Side-chain swaps in a minibinder against TfoX

The target was the competence protein TfoX from Burkholderiales.

Target sequence: MPIRRPPKPSTTPRPAGEPALAVLPGLGPRSQAMLAAAGIPDLATLRRLGAVVAYARVKRNDPRASLNLLWGIEAALTGLPWQTVAREHRTSLLLALDALEDPKSPRQ

Starting binder sequence: SIADIVAAIVYSGKSKKEIYKELIKLSKSLKTIKELKEMSLGLAEIHSKGDPNVLSFVKNRLKLLKTPDQIRNLIKKQVKYLVEQLQ

A model of the two together, with the target as the first chain:
């Protein structure tokens, strides 16, 4: 007599947590590795820090990081093309980075 | 107004070096926090035509700055980035 397997189609336990950085458009494997090496391994951490703080951490850890990474992170967080970010977010991002890195200015 | 003076310098048709020099000279001639905030906001209004987040950033940043020199330091960065975009 064959034993019927219990039918247990699992309908939808939800996976936990935020998606990994790999699912974000505009963040290639090198950018994801640089973020992870700076202690930013997932989207929840990246969203909490924002592009400016995240870039500053990566730059401190890896001086070869370029502003292309800053544009890429902002693009990933906003859903904008990186070219739009580099054109239309450039000054606001650079002013925020300057404020973060200036020891004589108050932080937010 | 100080914002009108800023706009006149930015749109003067002078070279980047002359515009930079005149804006820096203006920032040094203004002595009060109120005047320096007006200059910073005037620069931010112009800049926000190309980068709309500049005005909101500058408004929030100016709430935190307490001395004329802190505001002049912000203005110097604003002038640098604005002049780089003119040509």

All structures and effects below come from computer prediction, not measurement, and real binding may differ.

The first step paired two swaps in the binder, Pro52→Lys and Lys76→Glu. Pro52, in a loop, only grazed the target's Glu88, and Lys76, in helix 5, made no lasting contact. Predicted affinity was higher, and this design became the template, the best so far and the base for further swaps. Neither new residue added a contact, but binder Glu84 formed a salt bridge with target Arg90, while binder Asp51 settled against target Ser92 and lost its hydrogen bond to the Arg90 backbone. The benefit may have been indirect and cannot be assigned to either swap.

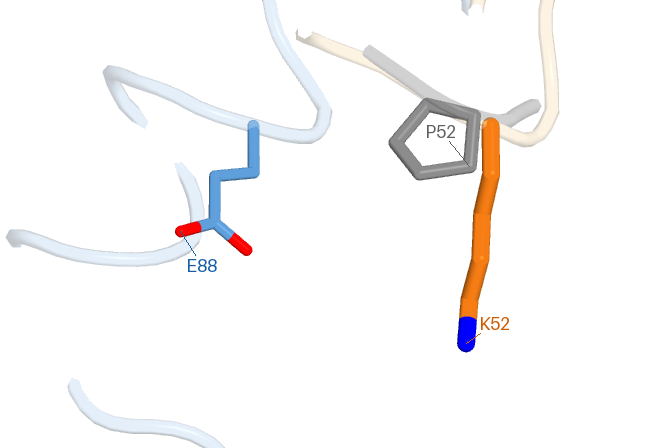
Pro52→Lys near Glu88, with the old side chain in gray, the new one in orange and the target's residues in blue. These views use one predicted model apiece and draw its polar contacts as dashes; the text follows the consensus of the predictions, so the two can differ.

Val54→Ile enlarged a helix 4 side chain that rested on the target's Thr91 and Ser92. The variant had much lower predicted affinity and was dropped. Isoleucine touched Thr91 and Leu95 instead, and although the binder made new hydrogen bonds to Glu88 and His89, it lost close contacts with Ser92, Leu95 and Ala99 from other positions. The site probably had too little room for an extra methyl group.

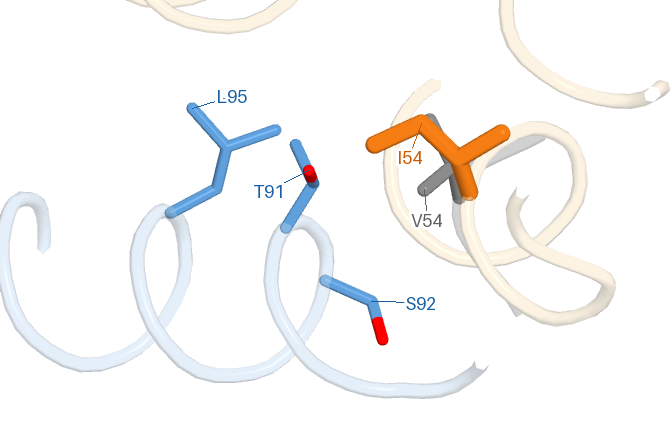
Val54→Ile with target Thr91, Ser92 and Leu95.

Arg61→Gly and Leu64→Gly came next, both in helix 4. Arg61 had touched the target's Ala99 and hydrogen-bonded to Ser105 and the Pro106 backbone, while Leu64 lay against Pro106 and Gln108. Predicted affinity fell sharply, and the template stood. The binder could no longer be placed reliably on the target. Glycine offers no side chain and favors helices poorly, so the pair may have both stripped the surface and loosened the helix.

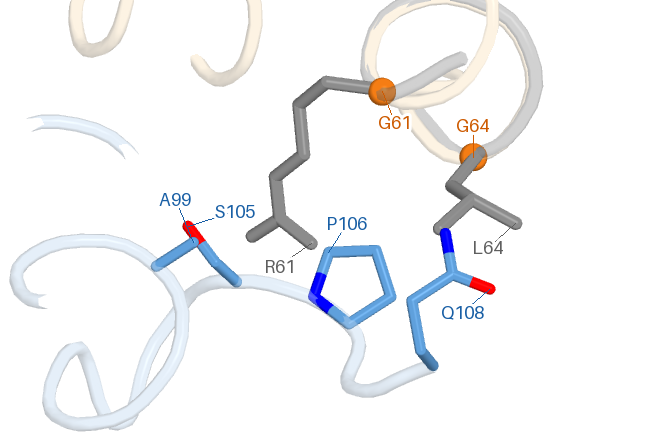
Arg61→Gly and Leu64→Gly laid onto the template's pose, with target Ala99, Ser105, Pro106 and Gln108.

Gly50→Lys added a side chain at the end of helix 3, where glycine had only brushed the target's Arg87 and Glu88. With higher predicted affinity, this became the new template. Lysine remained just as marginal, so the contacts did not explain the gain. A steadier helix or a distant attraction to Glu88 might have contributed.

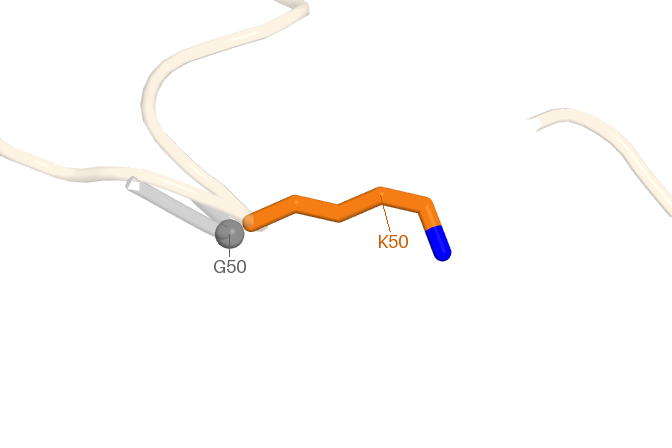
Gly50→Lys, with no target residue near enough to draw.

The next step combined Asp51→Glu with Tyr81→Trp. From its loop, Asp51 touched the target's Glu88, His89 and Ser92 and hydrogen-bonded to Ser92 and the backbone of Thr91 and Ser92. Tyr81, in helix 5, covered the target's Thr91, Leu94 and Leu95 and hydrogen-bonded to Asp98. Predicted affinity was far lower, and the pair was discarded. Glutamate still bonded to the same stretch, but tryptophan lacked the bond to Asp98, and the binder shifted. Its Arg61 and Lys77 formed salt bridges with Asp98, while its Val54, Gln78 and Gln85 lost contacts. Added bulk may have displaced a close fit, though neither swap was tested alone.

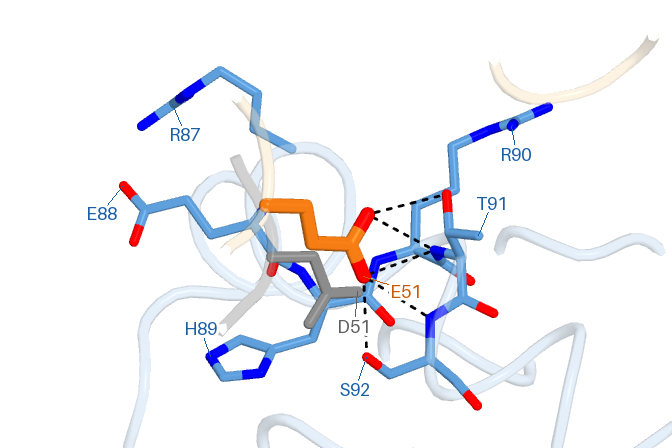
Asp51→Glu with the target segment from Arg87 to Ser92.

His47→Gln replaced a helix 3 ring that lay against the target's Thr91 and hydrogen-bonded to it. Predicted affinity rose, and the swap joined Lys50, Lys52 and Glu76 in the template. Glutamine hardly reached Thr91, but binder Tyr81 now pressed against target Asp98, and binder Leu64 against Pro106. Removing the ring may have let the rest of the binder seat better, at the price of a hydrogen bond.

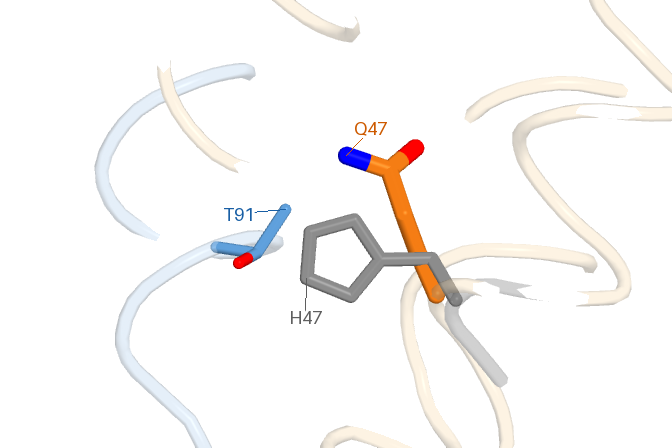
His47→Gln beside target Thr91.

Leu64→Lys put a charge where leucine met the target's Pro106 and Gln108. Predicted affinity was about the same, so the template was kept. Lysine merely skimmed the target from Pro106 to Gln108, suggesting that leucine's hydrophobic contact there was worth little.

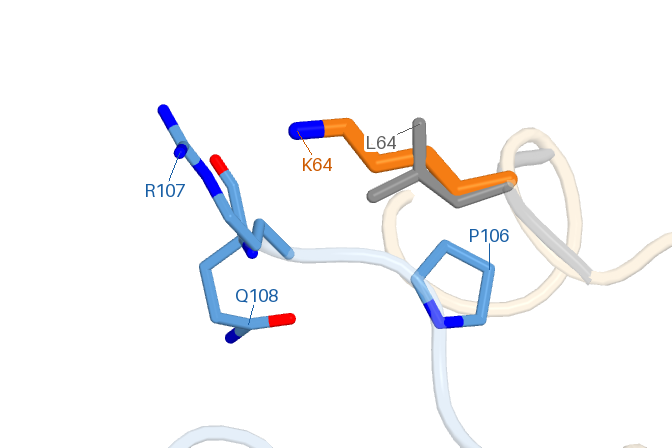
Leu64→Lys with target Pro106, Arg107 and Gln108.

Gln85→Ala removed a helix 5 amide that hydrogen-bonded to the target's Thr91. It made no real difference to predicted affinity and was not adopted. Alanine held no contact with the target. The lost bond may have been cheap because water can satisfy such polar groups equally well.

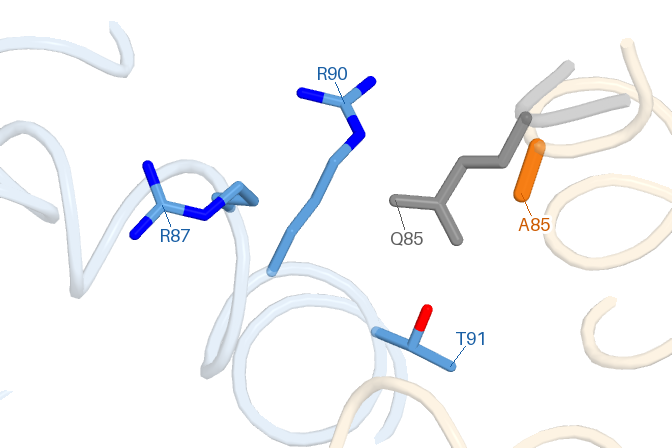
Gln85→Ala with target Arg87, Arg90 and Thr91.

Arg61→Tyr exchanged the arginine that reached the target's Ala99, Ser105 and Pro106 for an aromatic ring. Predicted affinity held level, and the template kept arginine. Tyrosine preserved the Ala99 contact and the Ser105 hydrogen bond but not the bond to the Pro106 backbone, and binder Leu64 lost touch with Gln108. A positive charge seemed unnecessary here.

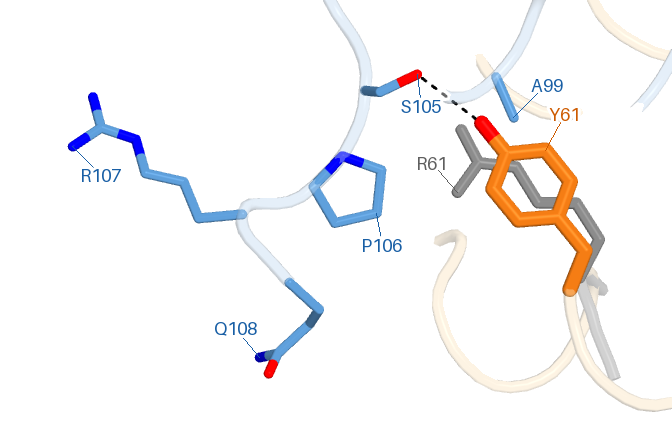
Arg61→Tyr with target Ala99 and the loop from Ser105 to Gln108.

Tyr11→Lys altered a helix 1 residue that had no persistent contact with the target. The template stayed, as predicted affinity scarcely moved. Lysine was equally uninvolved, which probably accounted for the result, although binder Asn73 picked up a hydrogen bond to target Asp102.

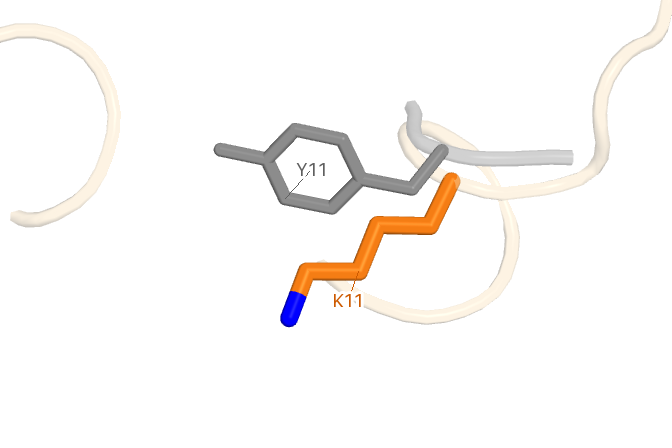
Tyr11→Lys, with no target residue within drawing range.

Arg61→Ser was then tried with Leu65→Gln. The arginine engaged the target's Ala99, Ser105 and Pro106, and Leu65, in the following loop, touched Pro106. Predicted affinity was essentially unchanged, and neither swap was retained. Serine fell out of contact, glutamine still met Pro106, and binder Tyr81 left target Thr91. Binder Asn73 hydrogen-bonded to target Asp102 and touched Lys104, and binder Lys77 formed a salt bridge with Asp102, perhaps in compensation. The earlier failure of the glycine pair was therefore unlikely to reflect the loss of arginine's contacts alone.

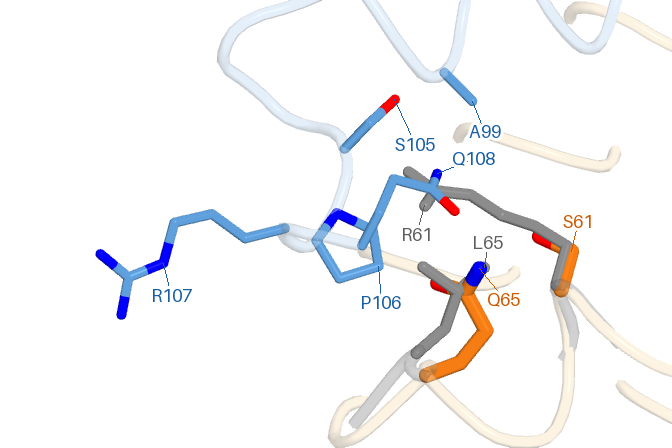
Arg61→Ser and Leu65→Gln with target Ala99 and Ser105 through Gln108.

Leu64→Ile reshaped the side chain lying on the target's Pro106 and Gln108. The variant matched the template in predicted affinity and was set aside. Isoleucine kept only the Pro106 contact, and its acceptance, like that of lysine, suggested little need for an exact fit.

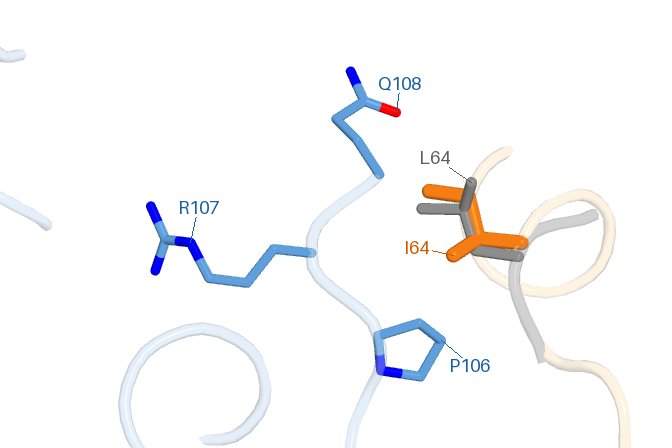
Leu64→Ile with target Pro106, Arg107 and Gln108.

Asp51→Gln lengthened and neutralized the loop residue that touched the target's Glu88 and His89 and bonded to Thr91 and Ser92. No clear change in predicted affinity followed, and aspartate stayed. Glutamine hydrogen-bonded to Thr91 and the backbone of Arg87, Arg90 and Thr91. Binder Lys52 closed on target Glu88 and His89, bonding backbone to backbone with Glu88, while the Glu84 salt bridge and the Leu64 contact with Pro106 disappeared. One polar network apparently substituted for another, so length at position 51 was probably not the whole trouble with the glutamate and tryptophan pair.

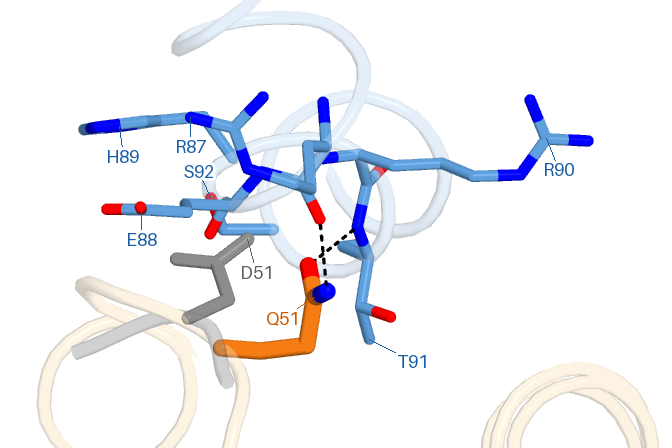
Asp51→Gln with target residues Arg87 through Ser92.

Lys52→Arg changed a loop residue at the fringe of the target's Glu88. Predicted affinity remained similar, and lysine was kept. Arginine came no closer, as might be expected when one long cation replaces another at an exposed position.

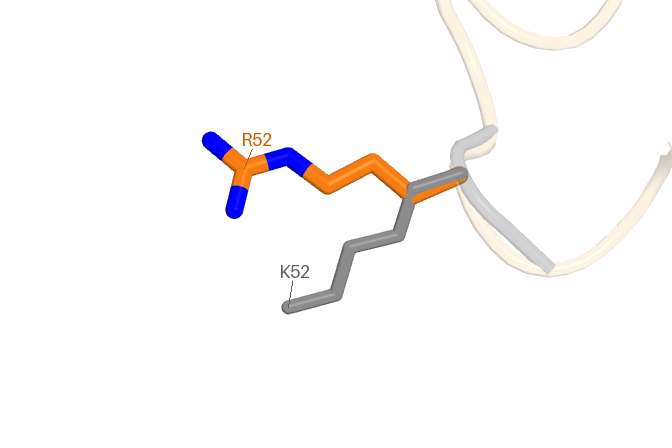
Lys52→Arg, with no target residue close enough to show.

Asn53→Asp introduced a charge at the start of helix 4, where asparagine lightly brushed the target's His89 and Ser92. This left predicted affinity, and the template, as they were. Aspartate formed a hydrogen bond to His89, but its benefit may have been offset by the cost of drawing a carboxylate out of water.

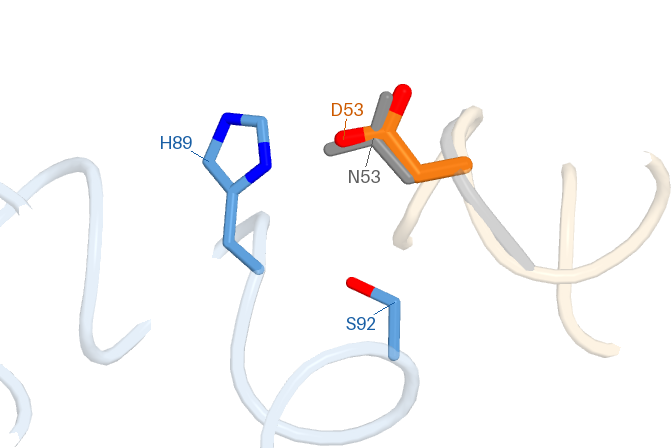
Asn53→Asp with target His89 and Ser92.

Asn53→Leu was paired with Asn73→His. Asn53 had only slight contact with the target's His89 and Ser92, as did Asn73, in helix 5, with Asp102. Predicted affinity was again comparable, and the pair went no further. Leucine stayed peripheral, histidine hydrogen-bonded to Asp102, and binder Leu64 slipped off target Pro106. These small changes at the rim may simply have balanced.

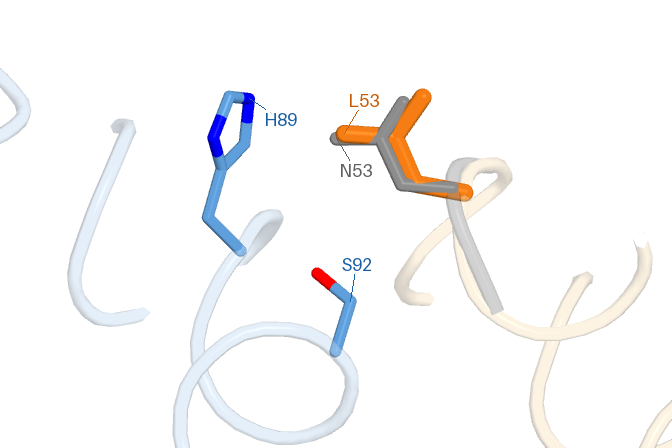
Asn53→Leu with target His89 and Ser92.

Gln47→Phe accompanied a second use of Asn53→Asp. Gln47 had grazed the target's Thr91, and Asn53 its His89 and Ser92. The combination lowered predicted affinity and was rejected. Aspartate bonded to His89 as before, and phenylalanine leaned on Thr91. Because Asp53 alone had been neutral, phenylalanine was the likelier cause. Like the original histidine, it put a ring against Thr91, where crowding seemed to be unfavorable.

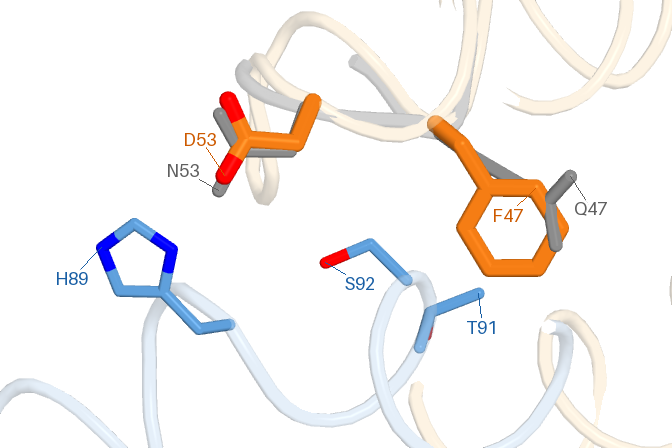
Asn53→Asp and Gln47→Phe with target His89, Thr91 and Ser92.

Phe57→Lys and Gln85→Tyr were made together. Phe57, in helix 4, lay across the target's Leu95 and Ala96, and Gln85 hydrogen-bonded to Thr91. Predicted affinity came out lower, leaving the template in place. Lysine touched Ser92 instead, tyrosine bonded to the Arg87 backbone, and binder Arg61 and Leu65 lost their hold on target Pro106. Uncovering a hydrophobic patch was a plausible cause, since alanine had shown the Gln85 bond to be dispensable, but harm from the bulky tyrosine could not be excluded.

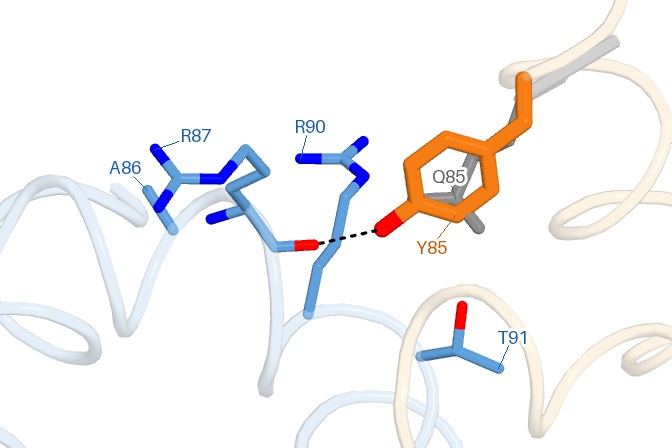
Gln85→Tyr with target Ala86, Arg87, Arg90 and Thr91.

The best design overall carried His47→Gln, Gly50→Lys, Pro52→Lys and Lys76→Glu. Its predicted affinity was much higher than that of the starting binder, and its interface was modelled with confidence.

Final binder sequence: SIADIVAAIVYSGKSKKEIYKELIKLSKSLKTIKELKEMSLGLAEIQSKKDKNVLSFVKNRLKLLKTPDQIRNLIEKQVKYLVEQLQ

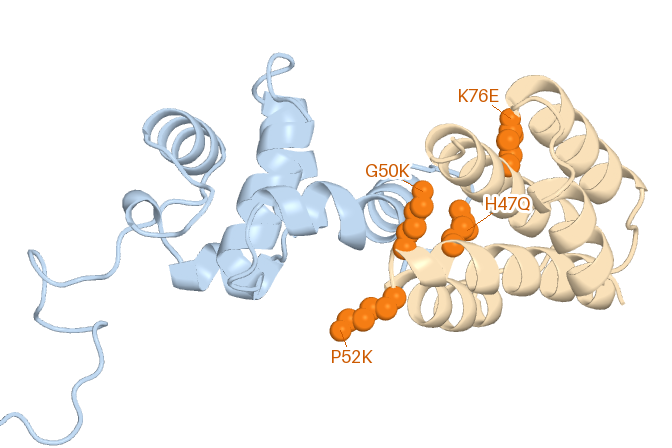
The final complex, with the target in pale blue, the binder in pale orange and the changed side chains as orange spheres.

The predictions favored a binder fitted closely to the target helix around Thr91, Ser92, Leu95 and Asp98. The binder's Val54 supplied a compact hydrophobic group, Phe57 an aromatic cover for Leu95 and Ala96, and Tyr81 both a ring and a hydroxyl for Asp98, although the two aromatics were changed only in paired swaps. Position 51 suited a polar side chain, aspartate or glutamine, that could bond to the target backbone near Thr91. Around this center, the preferred design had glutamine at 47, lysines at 50 and 52, glutamate at 76, and Glu84 paired with target Arg90.

Binder positions 61, 64 and 65, facing the target's Pro106 loop, accepted varied side chains, and new hydrogen bonds at the rim brought no predicted gain. The predictions argued against extra bulk at 54, a ring at 47, and glycines at both 61 and 64, as well as the pairings of Glu51 with Trp81 and Lys57 with Tyr85.